Biochemist: Let's begin with the two sequences. The target is a DUF6916 domain-containing protein from Conexibacter, possibly just one domain of it.
Target sequence: MTDLQTLTVERFAATIGEPYAIEQPEGAPPIELVLAETEARGPAPADGDEPRQPFALVFSGPAEPQLAQQIVPLRHAALGRLEIFIVPIAVDADGARYEAVFA
The binder is a helical miniprotein of 91 residues.
Starting binder sequence: GLAALSEEFIAEVTDESFREFLRDIREVLSDDGRDRARRRAASAAINRFSGRVLRALREEDPDDEERLERLRPSANELAERMFAAVEEAAQ

In silico complex, binder last:
Amino acid sequence: MTDLQTLTVERFAATIGEPYAIEQPEGAPPIELVLAETEARGPAPADGDEPRQPFALVFSGPAEPQLAQQIVPLRHAALGRLEIFIVPIAVDADGARYEAVFA
Amino acid sequence: GLAALSEEFIAEVTDESFREFLRDIREVLSDDGRDRARRRAASAAINRFSGRVLRALREEDPDDEERLERLRPSANELAERMFAAVEEAAQ
Repeated sequence: MTDLQTLTVERFAATIGEPYAIEQPEGAPPIELVLAETEARGPAPADGDEPRQPFALVFSGPAEPQLAQQIVPLRHAALGRLEIFIVPIAVDADGARYEAVFA
Repeated sequence: GLAALSEEFIAEVTDESFREFLRDIREVLSDDGRDRARRRAASAAINRFSGRVLRALREEDPDDEERLERLRPSANELAERMFAAVEEAAQ
């Protein structure tokens, strides 16, 4: 089982360009996000006992529906199911972008 | 406030996880940083708290998706209220 609290920015960076589907209840079609960017924040840990390096992810999604900030249930082919709090940071005719931040 | 949180969600949140979350939010609220940095810090605190709680629920019974679906709205309500509180404090 994938542990969101121990995943690193490098693990997510390996999935740039890959889909993360938001599962919807009642059989509604999933909303597909694509991981567009990763941003490492602060220094890398010196050894395995130090806290994970903080990072941010940017997901691209469709222009509709527009999502408010919320925890979304995502599914990724390799990482499995994740519960991630996303915040909208941009929307235009080409799509929407959402940020997820991790300490 | 917290009136919208289900009693089931409250019962599942451990004292330590909630205490850590409150500590993180207090640090964000005391920071004189830029609005964007404060919003990002709040987002990180929310991700840590909700991820720990929702992951713990899934590990207790991995086949009980219905329970997770019942509890996610309370986690979302808490997340939305804490994020809004950080935004109001910046004004």
How does this design sit on the target?

Structural biologist: First, a caution: the structures and the effects on binding discussed here are all computed, and none has been measured. In the model, the binder lays its helices 3 and 4 mainly against strands of the target. Those strands offer a greasy surface, including Ile71, Phe85, Val101 and Phe102, edged with charges such as Glu39, Glu83, Glu99 and Arg81. On helix 3, the binder's Ser43, Ala44, Ile46 and Asn47 lie against the greasy part, while Arg40, Arg55 and Arg58 pair with target acids. On helix 4, Glu65 and Arg72 form salt bridges, Asn76 hydrogen-bonds to the backbone of the target's Ile71, and Ala79 and Phe83 rest on Phe85.

Biochemist: Take Asn47 in helix 3 first. The candidate is Asn47Gln, which keeps the amide and lengthens the side chain. What is at stake?

Structural biologist: Asn47 lies against the target's Phe85 and Phe102, and its side chain hydrogen-bonds to the backbone of Phe85 and Val101. Its own backbone also bonds to the target's Gln5. The substitution is expected to leave affinity about unchanged, so the starting design remains the best design so far. Gln47 keeps both side-chain hydrogen bonds and adds contact with Val101, but the backbone bond to Gln5 goes. Retaining the neutral amide probably explains the tolerance.

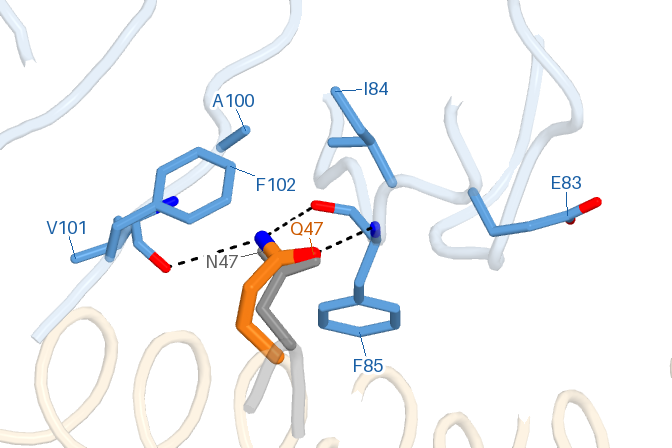
Close-up of Asn47Gln, with the old side chain in gray, the new one in orange and target residues including Phe85, Val101 and Phe102 in blue. These views use one predicted model apiece and draw its polar contacts as dashes; the text follows the consensus of the predictions, so the two can differ.

Biochemist: At the same position, what about Asn47Asp? It is nearly the same size but carries a negative charge.

Structural biologist: The same contacts with Phe85, Val101, Phe102 and Gln5 are in play. This one is expected to reduce affinity greatly, and it is not kept. The model no longer gives a trustworthy arrangement of the complex, so there are no new contacts to read. The likely problem is a charge placed against a largely greasy surface, which the neutral Gln avoided.

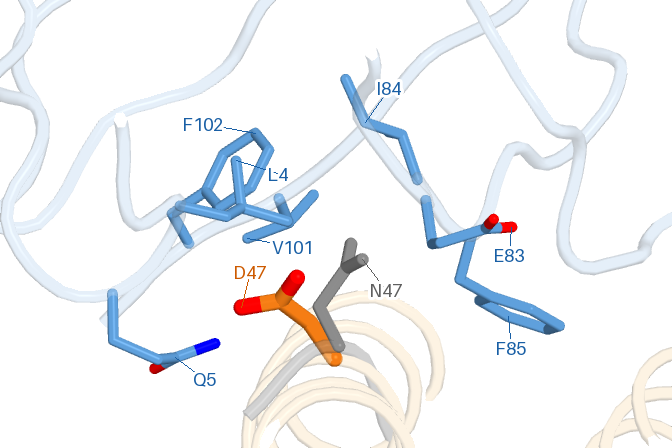
Close-up of Asn47Asp, with target residues including Gln5, Phe85, Val101 and Phe102 drawn.

Biochemist: One residue along is Arg48. The next candidate is Arg48His.

Structural biologist: Arg48 only grazes the target's Gln5. Even so, the substitution is expected to reduce affinity by a large margin, and Arg48 stays. Again the predicted complex is too uncertain to interpret. So slight a contact doesn't account for so large an effect, and I would leave the cause open.

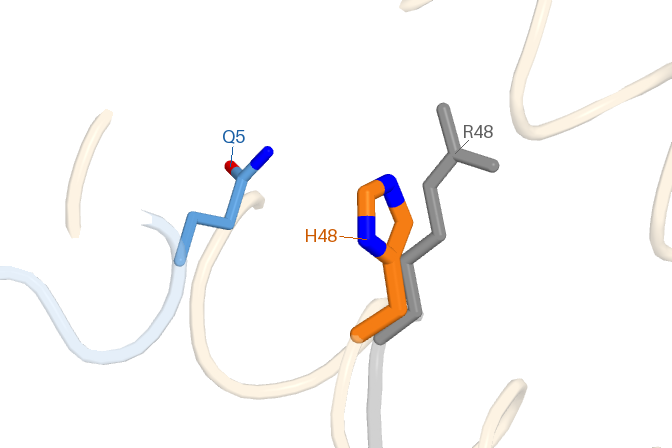
Close-up of Arg48His, with the target's Gln5 drawn.

Biochemist: Now helix 4, and Pro73Glu. Does the binder's Pro73 touch anything?

Structural biologist: Nothing on the target, at least not steadily. Affinity is expected to stay about the same, and the substitution isn't carried forward. Glu73 finds no lasting partner either, which fits a position that sits outside the interface.

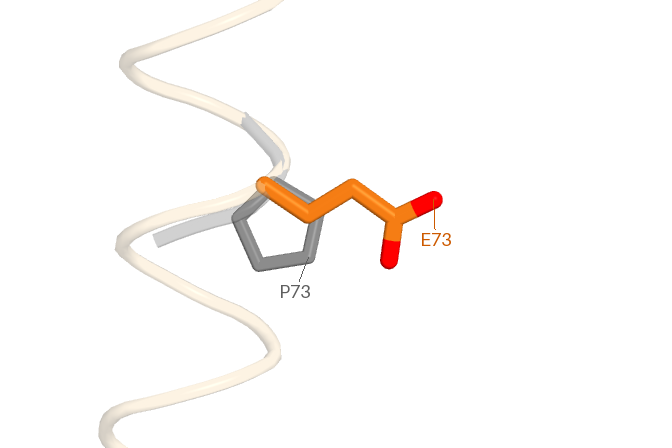
Close-up of Pro73Glu, where no target residue is close enough to be drawn.

Biochemist: Back on helix 3, the candidate is Ser43Asp: a small polar residue becomes an acidic one.

Structural biologist: Ser43 nestles against the target's Phe85 and Val101. Putting Asp there is expected to reduce affinity greatly, so Ser43 is retained. No reliable pose emerges for the variant. A plausible reason is that both neighbors are nonpolar and offer nothing to offset a negative charge.

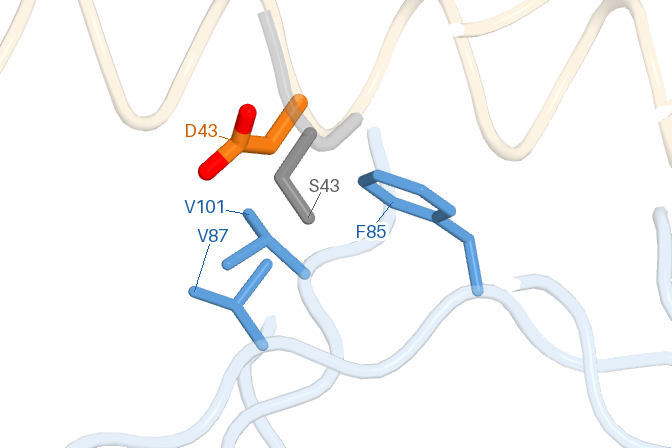
Close-up of Ser43Asp, with the target's Phe85, Val87 and Val101 drawn.

Biochemist: Leu68Met, on helix 4, swaps one greasy side chain for a more flexible one. What did Leu68 do?

Structural biologist: It had no steady contact with the target. The candidate is expected to bind about as well as its parent, and the best design so far doesn't change. Met68 does now lie against the target's Glu83, but a nonpolar side chain beside an acid probably gains little.

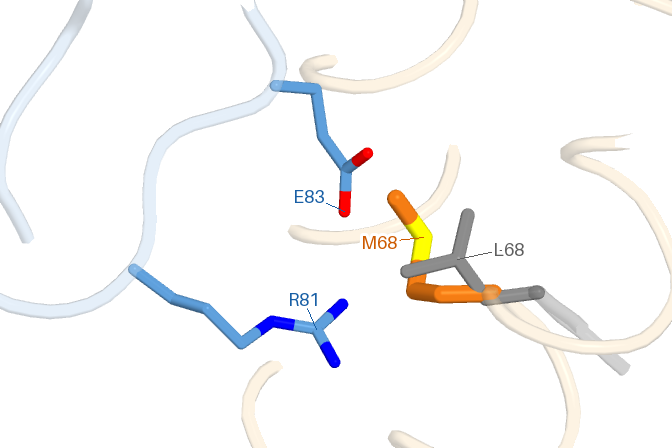
Close-up of Leu68Met, with the target's Arg81 and Glu83 drawn.

Biochemist: Next is Ala37Glu, on helix 3. That puts an acid where there was only a methyl group.

Structural biologist: Ala37 makes no lasting contact with the target. The substitution is expected to enhance affinity greatly, and Glu37 is carried forward in the new best design so far. It forms a salt bridge with the target's Arg41, and that pairing of opposite charges is the likely source of the gain. Nearby contacts also shift: Ile46 reaches the target's Ile71, Ser50 hydrogen-bonds to the backbone of Glu83, and the backbone of Arg52, rather than that of Asn47, now bonds to Gln5.

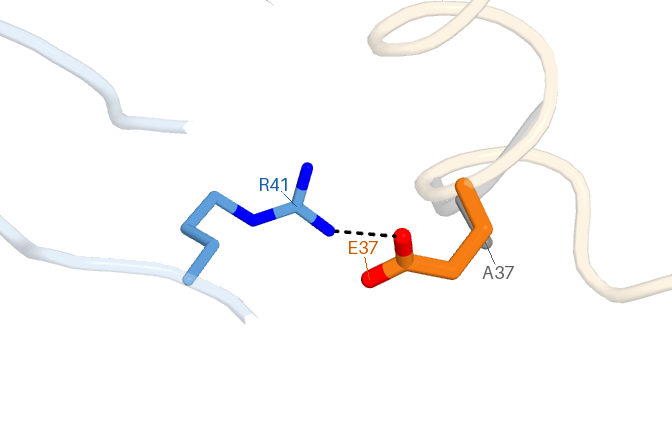
Close-up of Ala37Glu, with the target's Arg41 drawn.

Biochemist: With Glu37 in place, Asn47Gln comes up again. Does the new background matter?

Structural biologist: Asn47 still rests on the target's Phe85 and Phe102 and bonds to the backbone of Phe85 and Val101. This time the substitution is expected to reduce affinity, and Asn47 stays. Gln47 reproduces all of those contacts, so the cost must lie elsewhere. Ser43 loses Phe85, Ala44 loses Phe102 and Ile46 loses Ile71, perhaps because the longer side chain disturbs the close fit around it.

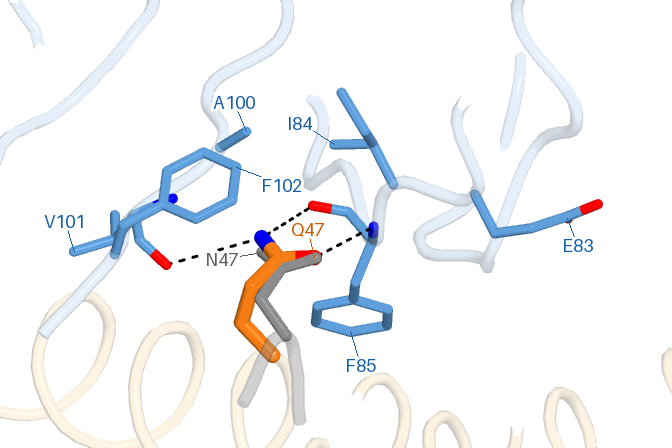
Close-up of Asn47Gln in the design carrying Glu37, with target residues including Phe85, Val101 and Phe102 drawn.

Biochemist: Gly51 is also on helix 3. What does Gly51Ala do?

Structural biologist: Gly51 just brushes the target's Leu4 and Gln5. Affinity is expected to be about unchanged, and Gly51 is kept. Ala51 makes fuller contact with both residues, while the backbone bond from Arg52 to Gln5 disappears. A gain and a loss of modest size may simply cancel.

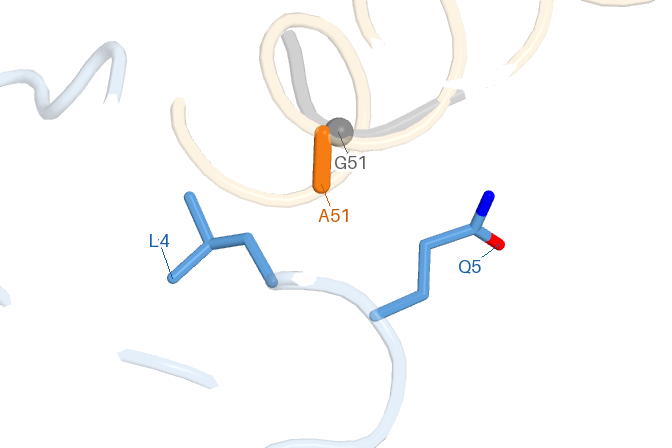
Close-up of Gly51Ala, with the target's Leu4 and Gln5 drawn.

Biochemist: Glu80Lys reverses a charge on helix 4. What was Glu80 holding?

Structural biologist: A hydrogen bond to the target's Gln69. The candidate is expected to reduce affinity, so Glu80 remains. Lys80 lies against Gln70 instead, without replacing that hydrogen bond, which may be part of the cost. Contacts from Ile46, Ser50 and Arg52 to the target are lost as well.

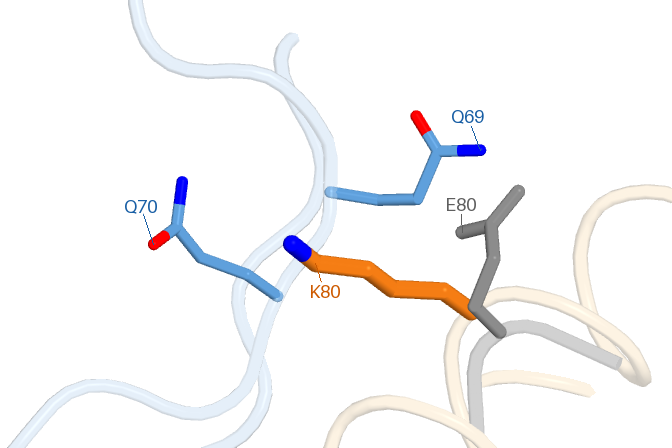
Close-up of Glu80Lys, with the target's Gln69 and Gln70 drawn.

Biochemist: Asn76Met, again on helix 4, trades an amide for a greasy chain.

Structural biologist: Asn76 touches the target's Gln70 and Ile71 and hydrogen-bonds to the backbone of Ile71. The substitution is expected to reduce affinity greatly and is dropped. Met76 ends up against Glu83, and several contacts around it rearrange. Its side chain cannot supply the lost hydrogen bond, a likely contributor to the drop.

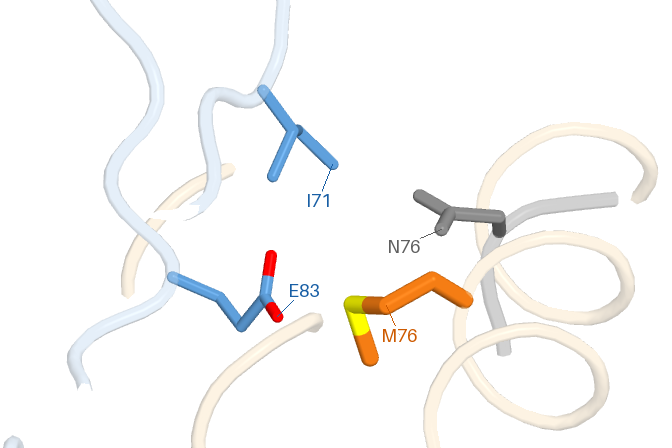
Close-up of Asn76Met, with the old binder laid onto the new pose and the target's Ile71 and Glu83 drawn.

Biochemist: Let me return to Gly51 with a much larger side chain: Gly51Met.

Structural biologist: The starting point is the same light touch on Leu4 and Gln5. Met51 is expected to reduce affinity, and Gly51 stays. The new side chain covers Leu4, Gln5 and Phe102, yet Ile46, Ser50 and Arg52 each lose a target contact. Since Ala was tolerated here, the size of Met is the probable difficulty.

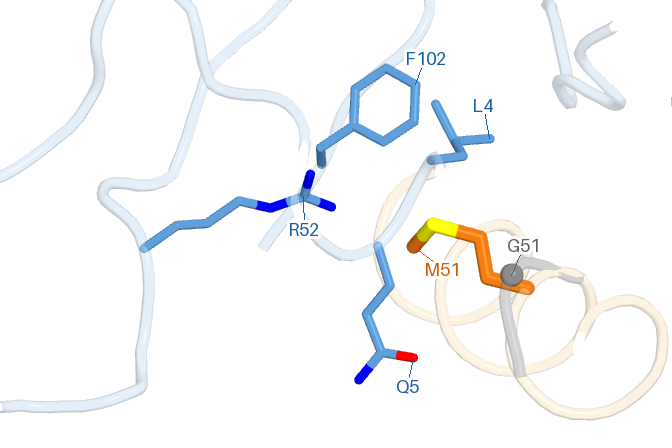
Close-up of Gly51Met, with the target's Leu4, Gln5, Arg52 and Phe102 drawn.

Biochemist: And Asn76Tyr, a large aromatic at the position where Met was tried?

Structural biologist: Asn76's contacts with Gln70 and Ile71 are at risk again, along with its hydrogen bond. The candidate is expected to reduce affinity by a wide margin, leaving Asn76 in place. The model doesn't commit to a binding arrangement. Tyr is far bulkier than Asn and lacks its amide, so either change could be responsible.

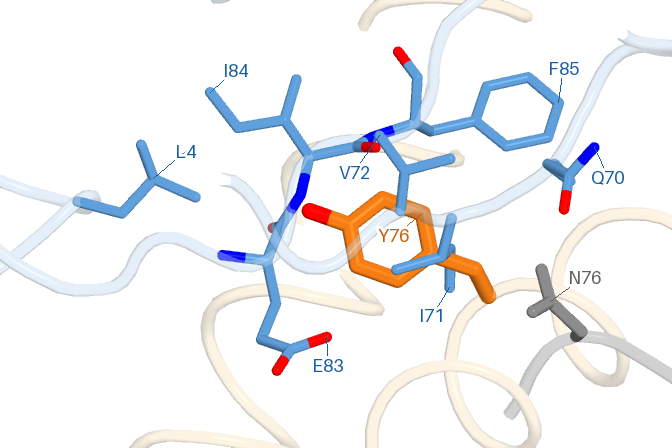
Close-up of Asn76Tyr, with the variant laid onto the earlier design's pose and target residues including Gln70, Ile71 and Glu83 drawn.

Biochemist: Ala75Val is a subtler change next door.

Structural biologist: Ala75 has only a glancing contact with the target's Ile71. The substitution is expected to reduce affinity, and it isn't adopted. Val75 touches Ile71 just as lightly, so its own contact explains nothing. What changes is at Ile46, Ser50 and Arg52, which each lose a target contact; the extra bulk might have shifted the fit.

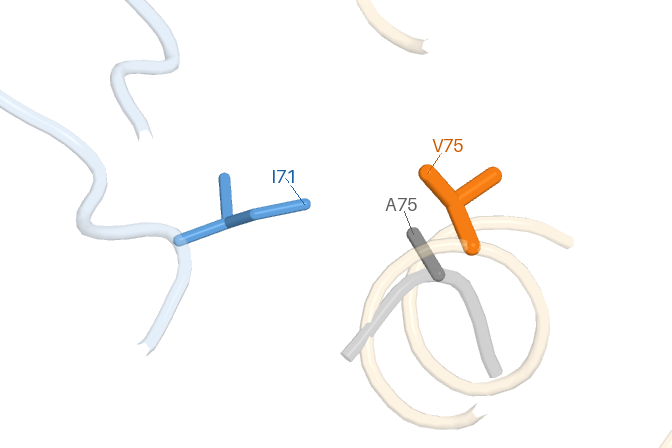
Close-up of Ala75Val, with the target's Ile71 drawn.

Biochemist: Arg58Glu reverses a charge near the end of the helix 3 contacts. What does Arg58 do in the best design so far?

Structural biologist: It lies on the target's Met1 and hydrogen-bonds to the backbone of Thr2 and Arg81. Glu58 is expected to reduce affinity, so Arg58 is kept. The new side chain still rests on Met1 but makes neither hydrogen bond, which probably accounts for some of the loss.

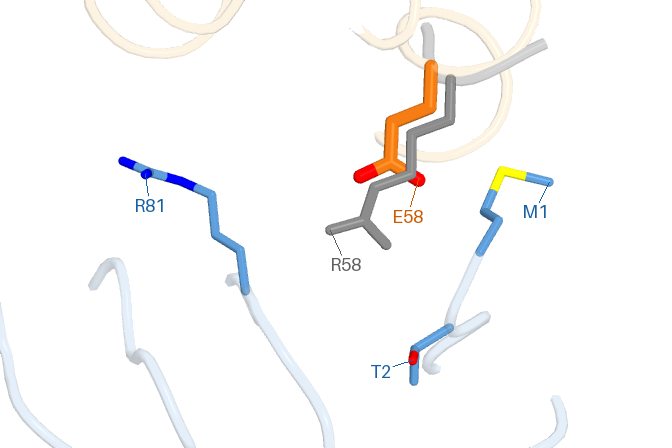
Close-up of Arg58Glu, with the target's Met1, Thr2 and Arg81 drawn.

Biochemist: Then Ser50Trp, on helix 3, replaces a small hydroxyl side chain with the largest aromatic one.

Structural biologist: Ser50 hydrogen-bonds to the backbone of the target's Glu83. The substitution is expected to enhance affinity, and Trp50 joins Glu37 in the best design so far. It covers Ile71 and Glu83 and hydrogen-bonds to Glu83, while Arg72 gains contact with Ile71. Ile46 loses Ile71, and Arg58 loses its bonds to Thr2 and Arg81. The broad aromatic surface probably more than repays those losses.

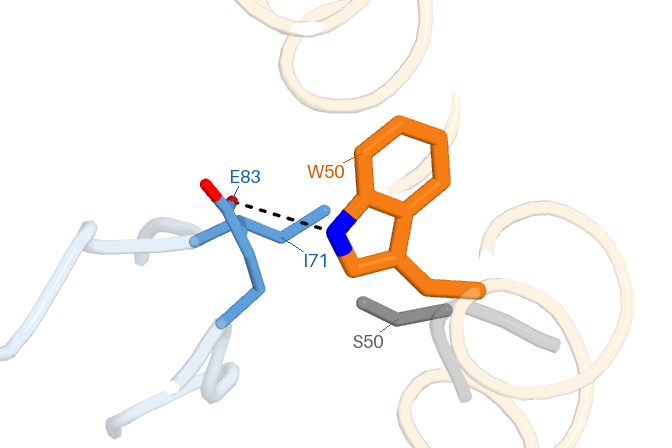
Close-up of Ser50Trp, with the target's Ile71 and Glu83 drawn.

Biochemist: Where does that leave the design?

Structural biologist: The overall best is the starting design with two substitutions, Ala37Glu and Ser50Trp. Together they are expected to enhance affinity greatly over the start, and the model is confident of the interface.
Final binder sequence: GLAALSEEFIAEVTDESFREFLRDIREVLSDDGRDRERRRAASAAINRFWGRVLRALREEDPDDEERLERLRPSANELAERMFAAVEEAAQ

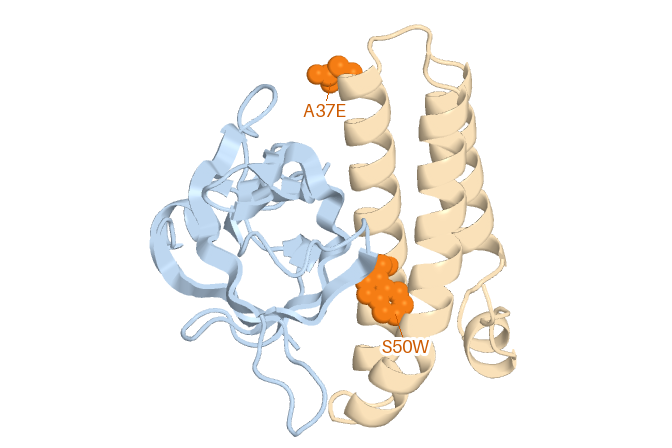
The whole final complex, with the target in pale blue, the binder in pale orange and the side chains that differ from the start, Glu37 and Trp50, as orange spheres.

Biochemist: So what does this target want from a binder?

Structural biologist: The predictions favor two helices whose small and greasy residues meet the strands, with charges matched at the rim. Position 37 favors an acid facing the target's Arg41. Position 50 favors a broad aromatic over Ile71 and Glu83, at least with Glu37 present. Position 47 favors Asn: Gln was neutral at first but costly once Glu37 was there, and Asp was much worse. Asn is also favored at 76, where neither Met nor Tyr served. Position 43 should avoid Asp, and 51 should stay small, since Ala was tolerated and Met was not.

Arg58 and Glu80 are better left with their original charges, and Ala75 is better than Val. Arg48 is worth keeping too, though the contacts don't say why. Positions 68 and 73 tolerated the single change tried at each. Arg40, Arg55, Glu65 and Arg72 form salt bridges with the target in the final model, and Phe83 covers Phe85, but none of these was varied, so their importance is inferred.

A last caution is against counting contacts. Met51 gained several and was still predicted to be worse, while Trp50 gave some up and was predicted to be better. What a new side chain does to its neighbors matters as much as what it touches.